# Fitting a nanobody to a pyrimidine reductase

A tryptophan on a helix, with phenylalanines and a tyrosine nearby, marks this site on a pyrimidine reductase of riboflavin biosynthesis from the Terrabacteria group.

Target sequence: MIEGMPDAGQKGQDRPGRPRVVAHNSSSVDGRVTLSPGMLLMTDERWPVYSGSAYADVKRRHDPQVILEGSGSFVTDDQTAGQFPPPTETAEVLRQHYLPDHIKALATKGWLVVPDSRGRVRWVYKQFPGPDWEGWHLLVLVAAATPLEYLSFLRREGIPYLLVGDQRVDLEAALKELGDRLNVQTVVSTGGGRLNGALLRAGLLDEIEIEVVPIAVGGTTTPALFTATDLPLDASPTPLRLLAVERRSRDRVLLRYHVAEPGL

Starting nanobody: DVQLQASGGGSVQAGGSLRLSCVASQNIFNYQDVGWYRQVPGSQRERVALIAKGVIKLAGSVEGRFTISRDNAKNSIYLQMNNLKPEDSAVYYCRAFLFQVYWGQGTQVTVSS

The predicted pose of the binder on its target:
């Protein structure tokens, strides 16, 4: 039986006191997630990866309460961290979790969670269009160092946030808060290589799931599945144990790996 | 739901110019991977001009002749087409991506020799 399949009433037995985290990406055989910077592999009409959408596929397989995405998916060049109006709230107020009950009620199916330590995104949606996002609501992860004017902007727009970490979002603390406050059992991360790398290095991945498309991309600047600092000479790579291999249509392969015990 | 409306097509003699516009019903062009495609009957849609992570990418066949631009205040993208050739005749579609792909309805460009 594949670990992490949805089950009614099942909770984190034998889990480290946080939600189970699955990293899911489509990649080339050489581990690339884009054809070139900004050209996502999963949206290329020449190689349709999914029937429907990637999000419908992972939701069906894992039944997550959280989809975790990187902030880079929402920032453009002309929308980098700019000026927000000055805050009217105090720092003490703003540097607390903002999760009102009436907003929680809007997330009838789950949460789109995005870490934004630097306060870069100029959000135009908090509930996103398209059938895959009906009943899903934005939740931002921030840190104590996140600019106060950004936190004030989030409150003015009714965008909930959790304050986790000092200089940067602490992903481990974030996952525990999601479990404790929102009863999240399963998180699927569909973020890019930097978010995957952060999760890997923090020991926060339980499963790695890759939809391999039958192309080779190459490139020295083409983003990879995992972007992190090089392993030190005396460190071991993270060991994996195979859960499933599924041949998919159009010469694709779905690979699922359990992340072996911590102890690097 | 998000609606994209392309316009500005028409008939023009070779060497002429046209400007295509695509207006979105919601603010969707703020995000990455927006642009223009074209399709000749019986063929697949091909990429013409994209804005991807702030970088403009043009098909080789239109480089130097076409220019893509974006005006986020008007929820619009544009394709300026200069020195048009008969092989540029096609239905032109605008495209945006936000978790899924959104297509415009298309606008016909016809270039007479």
């Amino acid at each position: 039986m594949i670990e992490g399949m949805p089950d009614a009433g099942q909770k984190g037995q034998d889990r480290p006191g946080r939600p189970r985290v699955v990293a899911h990406n489509s990649s080339s055989v050489d581990g690339r997630v884009t054809l070139s910077p900004g050209m996502l592999l999963m949206t290329d009409e020449r190689w349709p990866v999914y029937s429907g959408s990637a999000y419908a596929d992972v939701k069906r397989r894992h039944d997550p309460q959280v989809i975790l995405e990187g902030s880079g998916s929402f920032v453009t060049d002309d929308q980098t961290a700019g000026q927000f109006p000055p805050p009217t709230e105090t720092a003490e107020v703003l540097r607390q979790h903002y999760l009102p009950d009436h907003i929680k009620a809007l997330a009838t199916k789950g949460w789109l969670v995005v870490p934004d330590s630097r306060g870069r995104v100029r959000w135009v949606y908090k509930q996103f269009p398209g059938p895959d996002w009906e009943g899903w609501h934005l939740l931002v992860l921030v840190a104590a160092a996140t600019p106060l004017e950004y936190l004030s902007f989030l409150r003015r727009e009714g965008i909930p946030y959790l304050l986790v970490g000092d200089q940067r979002v602490d992903l481990e603390a974030a996952l525990k808060e999601l479990g404790d406050r929102l009863n999240v059992q399963t998180v699927v991360s569909t973020g890019g290589g930097r978010l995957n790398g952060a999760l890997l290095r923090a020991g926060l991945l339980d499963e790695i799931e890759i939809e391999v498309v039958p192309i080779a991309v190459g490139g020295t600047t083409t983003p990879a599945l995992f972007t992190a600092t090089d392993l030190p000479l005396d460190a071991s790579p993270t060991p994996l144990r195979l859960l499933a291999v599924e041949r998919r249509s159009r010469d694709r392969v779905l690979l699922r790996y359990h992340v072996a015990e911590p102890g690097l | 739901d998000v609606q994209l409306q392309a316009s500005g097509g028409g008939s023009v003699q070779a060497g002429g110019s046209l400007r295509l516009s695509c207006v979105a019903s919601q603010n969707i062009f703020n995000y990455q991977d927006v642009g223009w495609y074209r399709q000749v009957p019986g063929s697949q849609r091909e990429r013409v001009a994209l804005i991807a992570k702030g970088v403009i990418k043009l098909a080789g066949s239109v480089e130097g002749r076409f220019t893509i631009s974006r005006d986020n205040a008007k929820n619009s993208i544009y394709l300026q087409m200069n020195n048009l050739k008969p092989e540029d005749s096609a239905v032109y579609y605008c495209r945006a991506f936000l978790f899924q792909v959104y297509w415009g309805q298309g606008t016909q460009v016809t270039v007479s020799s």

Every structure and binding outcome here is predicted from a model rather than measured. Numbering is sequential along each chain, not an antibody scheme. Each step alters the current lead, initially the starting nanobody, in or beside its binding loops, CDR1 to CDR3. Substituted residues belong to the nanobody, and their contact partners to the target.

## Step 1

Problem: CDR3 takes V to I at position 101 and Y to R at position 102. V101 has no steady contact, and Y102 grazes target P129 and G130. What follows?

Solution: Predicted binding is essentially unchanged, so the current lead stays. I101 rests on T43 and R102 hydrogen-bonds to the P129 backbone, but nanobody R47 loses target M39, perhaps offsetting these gains.

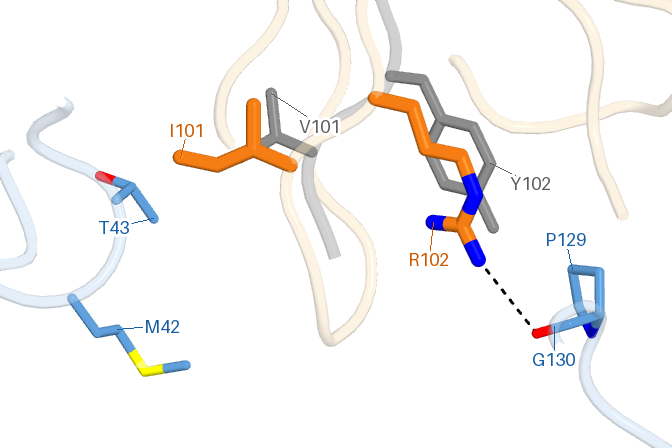
V to I at position 101 and Y to R at position 102 near T43 and P129, with old side chains gray, new ones orange and target residues blue. The close-ups each come from a single predicted structure, whose polar contacts are dashed; a bond that most other predictions lack is treated as absent in the text.

## Step 2

Problem: What comes of A to S at position 52 and F to L at position 99? A52 in CDR2 brushes G38, while F99 in CDR3 sits among Y55, E69, F74, L112, F128 and W133.

Solution: The pair is predicted to strengthen binding and is carried forward. S52 hydrogen-bonds to the G38 backbone, and L99 keeps every partner except L112. The new bond or an easier fit in this largely aromatic pocket could be responsible.

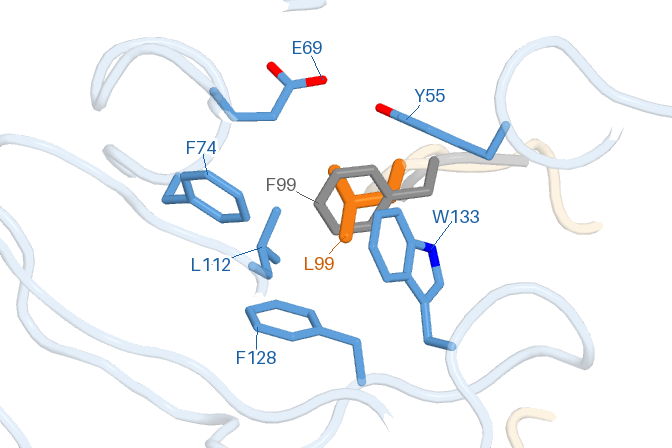
F to L at position 99 among target Y55, F74, F128 and W133.

## Step 3

Problem: Y31 in CDR1 lies against F74 and T76, and L50 in CDR2 skims M39. How do Y to P at position 31 and L to I at position 50 fare?

Solution: The variant is predicted to bind far more weakly and is dropped. Neither new residue makes firm contact, and nanobody Q26 and N30 lose hydrogen bonds. Proline removes the aromatic ring and may distort CDR1.

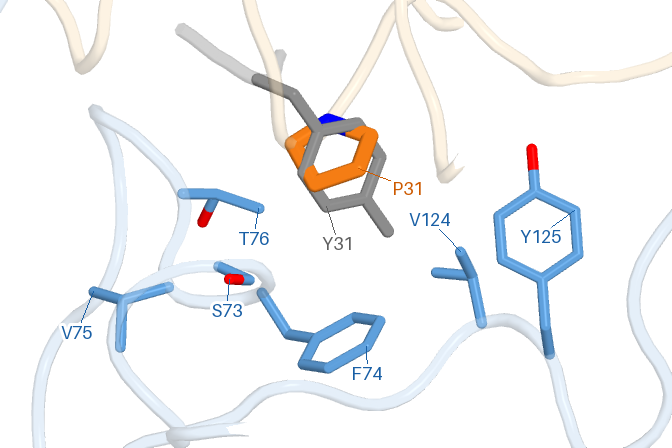
Y to P at position 31 beside target F74 and T76.

## Step 4

Problem: This step combines Y to I at position 31, G to A at position 54, L to V at position 98 and Q to F at position 100. Y31 contacts F74 and T76, the G54 backbone hydrogen-bonds to D77, L98 contacts F74, Y125 and F128, and Q100 grazes P129 to P131. What happens?

Solution: Affinity is expected to fall sharply, so none is kept. F100 meets G130, but the pose shifts, I31 and A54 make only glancing contact, and V98 retains just F74. The shorter side chains at 31 and 98 probably cover less hydrophobic surface.

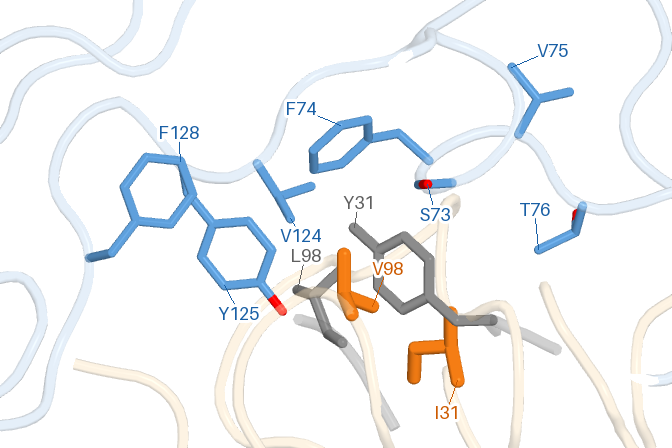
Y to I at position 31 and L to V at position 98 near target F74, Y125 and F128.

## Step 5

Problem: Consider N to S at position 30, I to E at position 51, L to Q at position 98 and L to N at position 99. N30 contacts T76 and D77, I51 brushes D77, and both leucines lie against target aromatics. How does the complex respond?

Solution: The set is predicted to destabilize it severely and is discarded. No reliable pose emerges, so new contacts are unknown. Burying polar amides among aromatic rings is a plausible cost.

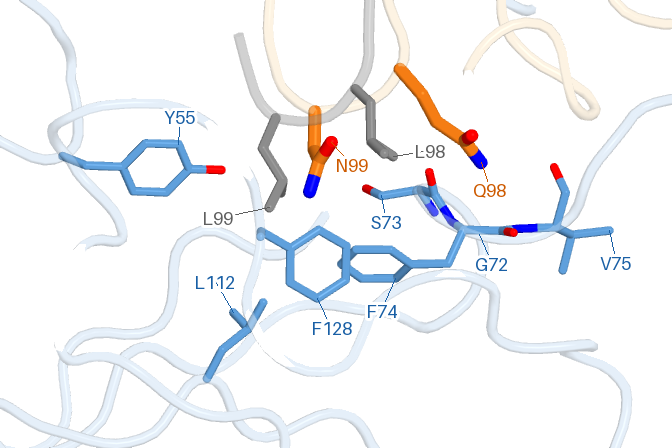
L to Q at position 98 and L to N at position 99, overlaid on the earlier pose near target Y55, F74 and F128.

## Step 6

Problem: What results from N to I at position 30, Y to L at position 31, Q to N at position 32 and I to K at position 51? N30 contacts T76 and D77, Y31 contacts F74 and T76, Q32 skims G72 and V75, and I51 skims D77.

Solution: These substitutions are predicted to weaken binding and are rejected. I30 and L31 move onto V124, N32 grazes T76, and K51 forms a salt bridge with D77. That bridge apparently cannot repay the lost contacts, including one between nanobody R95 and target E45.

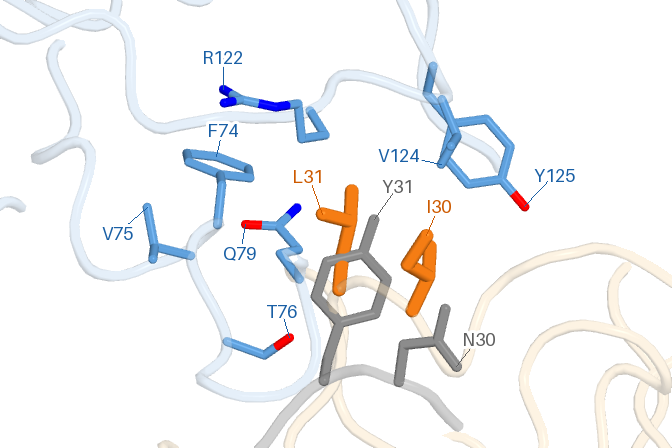
N to I at position 30 and Y to L at position 31 near target F74, T76 and V124.

## Step 7

Problem: In CDR3, F97 rests on L40 and T43, and L99 occupies the aromatic pocket. What do F to Y at position 97 and L to V at position 99 do?

Solution: They are expected to reduce affinity greatly, and the current lead stands. Y97 loses L40, while V99 loses Y55 and E69. Valine seems too short to span the pocket.

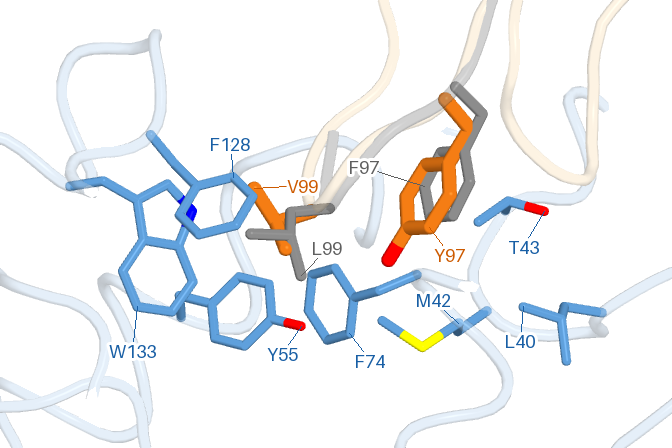
F to Y at position 97 and L to V at position 99 near target L40, T43, Y55 and W133.

## Step 8

Problem: The substitutions are Y to N at position 31, S to R at position 52, L to Y at position 99 and Q to L at position 100. Y31 contacts F74 and T76, S52 bonds to G38, L99 fills the pocket, and Q100 brushes P129 to P131. What is the effect?

Solution: Much weaker binding is predicted, and the variant is set aside. It cannot be placed dependably, so contacts offer no explanation. Tyrosine's hydroxyl may suit the pocket poorly, or arginine may crowd G38.

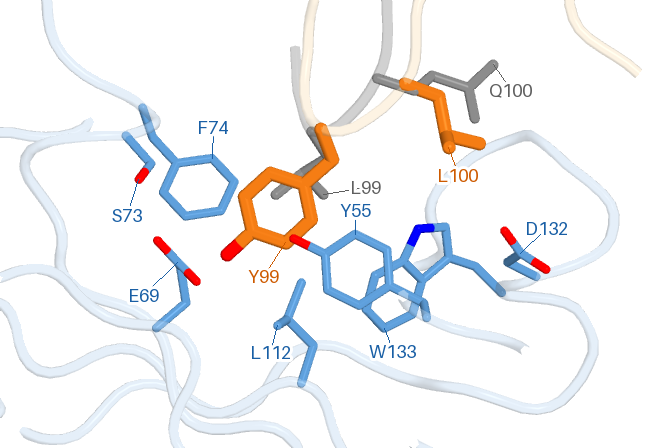
L to Y at position 99 and Q to L at position 100 near target Y55, F74 and W133.

## Step 9

Problem: Take F to L at position 29, Y to F at position 31, D to N at position 33 and K to R at position 57. F29 has no steady partner, Y31 contacts F74 and T76, and D33 and K57 skim the target loop from S36 to L40. How does binding change?

Solution: This variant is predicted to bind more tightly and becomes the current lead. L29 settles on R122 and V124, and R57 hydrogen-bonds to S36 and the P37 backbone, while F31 and N33 touch only lightly. Nanobody N30 trades its old contacts for hydrogen bonds to the target backbone at F74, R122 and V124. A reseated CDR1 may help, though no substitution is isolated.

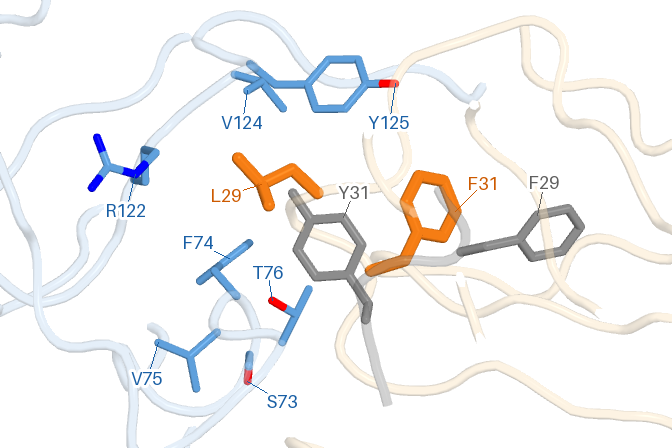
F to L at position 29 and Y to F at position 31 near target T76, R122 and V124.

## Step 10

Problem: L29 lies on R122 and V124, and F31 grazes T76 and Y125. What about L to I at position 29 with F to L at position 31?

Solution: The pair is predicted to weaken binding and is not kept. I29 retains both partners and adds a backbone hydrogen bond to T76, which L31 brushes. Nanobody G54 and R70 lose hold of T76, but the contacts give no clear explanation.

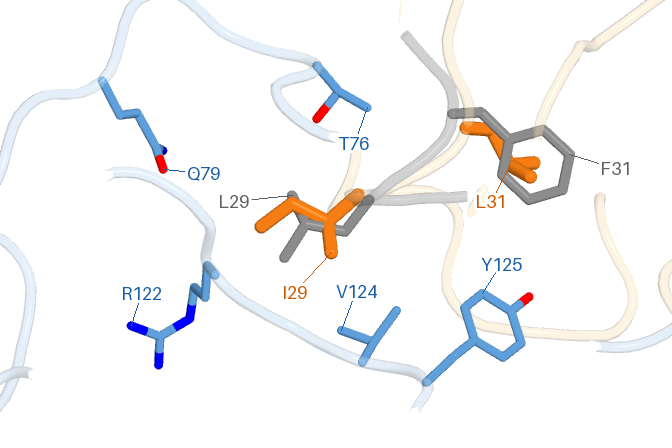
L to I at position 29 and F to L at position 31 near target T76, R122 and V124.

## Step 11

Problem: Now come L to T at position 29 and F to N at position 31, again replacing contacts with R122 and V124 and light touches on T76 and Y125. What follows?

Solution: A large loss of affinity is expected, leaving the current lead in place. T29 has no steady contact, N31 only skims the surface, and nanobody N30 loses its bonds to the target backbone. Hydrophobic neighbors may hold N30 in position.

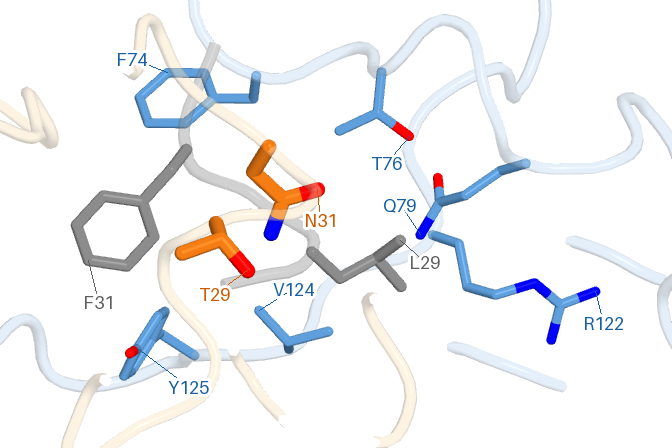
L to T at position 29 and F to N at position 31 near target F74, R122 and V124.

## Step 12

Problem: In CDR3, R95 hydrogen-bonds to the T43 backbone, and F97 leans on T43. How do R to T at position 95 and F to I at position 97 fare?

Solution: Together they are predicted to stabilize the complex, and both are carried forward. T95 makes no steady contact, but I97 nestles against L40, M42 and T43, and nanobody framework Y37 hydrogen-bonds to T43. Smaller side chains may let this surface fit more closely.

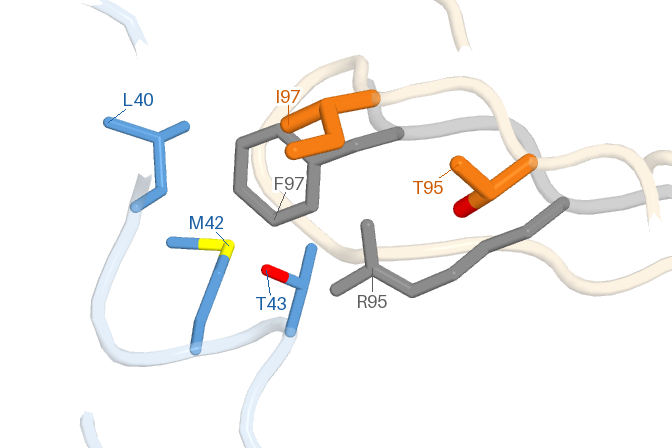
R to T at position 95 and F to I at position 97 beside target L40, M42 and T43.

## Step 13

Problem: What happens with L to Y at position 29, F to I at position 31, L to F at position 98 and L to P at position 99? L29 contacts R122 and V124, F31 brushes T76 and Y125, L98 contacts F74, Y125, F128 and P129, and L99 fills the pocket.

Solution: The variant is predicted to bind far more weakly and is dropped. Y29 adds a hydrogen bond to Q79, but F98 relocates to L40, M42, E69 and S73, and P99 loses Y55 and E69. Proline and the bulkier ring probably reshape CDR3.

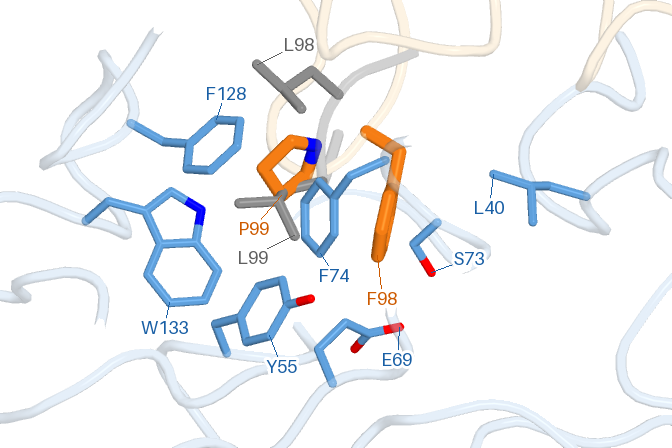
L to F at position 98 and L to P at position 99 near target L40, Y55, F74 and W133.

## Step 14

Problem: This step makes L to N at position 50, R to F at position 57, L to A at position 99 and Y to W at position 102. L50 contacts G38 and M39, R57 bonds to S36 and P37, L99 occupies the pocket, and Y102 grazes P129 and G130. What is the result?

Solution: The set is expected to reduce affinity steeply and is rejected. N50 bonds to the G38 backbone and W102 meets G130, but F57 swaps hydrogen bonds for packing, and A99 reaches only W133. A methyl group likely leaves the pocket underfilled.

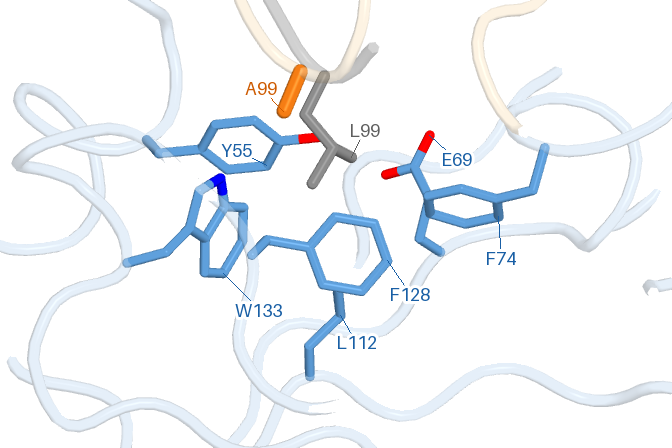
L to A at position 99 among target Y55, F74, F128 and W133.

## Step 15

Problem: Consider L to I at position 29, N to R at position 30, R to Y at position 57 and V to S at position 101. L29 contacts R122 and V124, N30 bonds to the target backbone, R57 bonds to S36 and P37, and V101 now rests on M42 and T43. How does the complex respond?

Solution: Strong destabilization is predicted, so nothing is adopted. R30 forms a salt bridge with D78 but, of its backbone partners, keeps only R122. I29 loosens, Y57 lies on M39, and S101 disengages. The new charge pair seems insufficient to replace the lost bonds and packing.

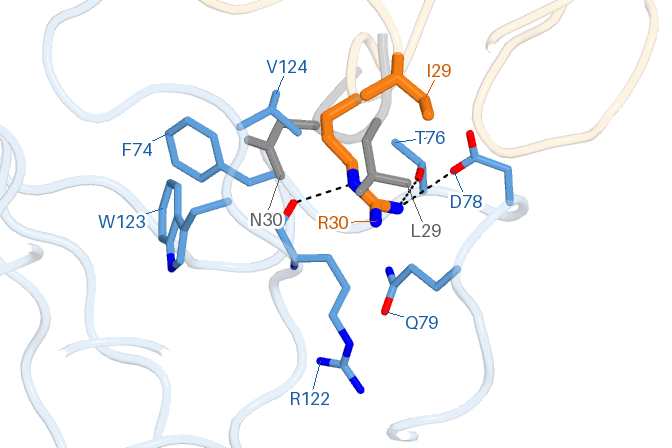
L to I at position 29 and N to R at position 30 near target D78, R122 and V124.

## Step 16

Problem: What comes of N to Y at position 27, L to R at position 29, F to Y at position 31 and S to Q at position 52? N27 contacts V124 and Y125, L29 contacts R122 and V124, F31 skims T76 and Y125, and S52 sits against G38.

Solution: The set is predicted to weaken binding greatly and is discarded. Y27 and Q52 add packing and Y31 touches lightly, but R29 leaves R122, and nanobody N30 loses its F74 bond and its packing. Repulsion between R29 and target R122 may unsettle CDR1.

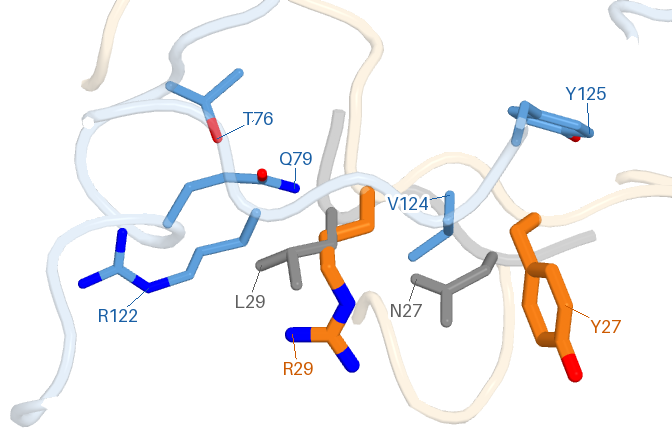
N to Y at position 27 and L to R at position 29 near target R122, V124 and Y125.

## What this target wants

The best design combines steps 2, 9 and 12 and is predicted to bind far more tightly than the start.

Final sequence: DVQLQASGGGSVQAGGSLRLSCVASQNILNFQNVGWYRQVPGSQRERVALISKGVIRLAGSVEGRFTISRDNAKNSIYLQMNNLKPEDSAVYYCTAILLQVYWGQGTQVTVSS

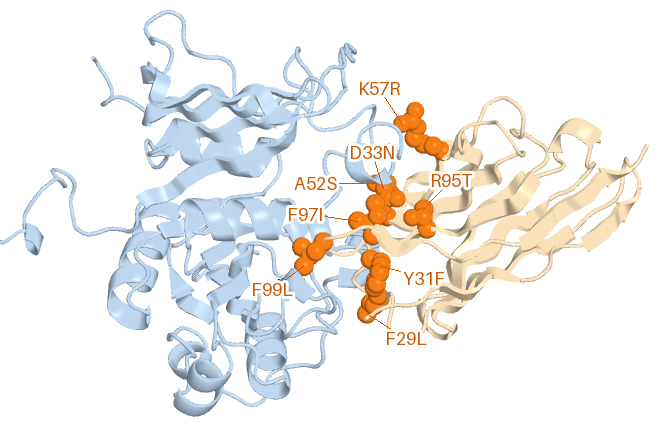
The final complex, with the target pale blue, the nanobody pale orange and side chains that differ from the start as orange spheres.

Because substitutions always come in groups, preferences at single positions are inferences. In CDR3, the predictions favor medium-sized hydrophobic side chains: L99 in the aromatic pocket, L98 against target F74, Y125 and F128, and I97 and V101 on target M42 and T43.

In CDR1, they favor L29 on target R122 and V124, with F31 nearby and the small amide of N30 bonding to the target backbone. In CDR2, they favor a small S52 beside target G38 and a hydrogen-bond donor, R57, reaching target S36 and P37.

The predictions disfavor short or polar side chains at 98 and 99, proline at 31 or 99, polar or charged residues at 29, and salt bridges gained at the expense of existing packing and hydrogen bonds.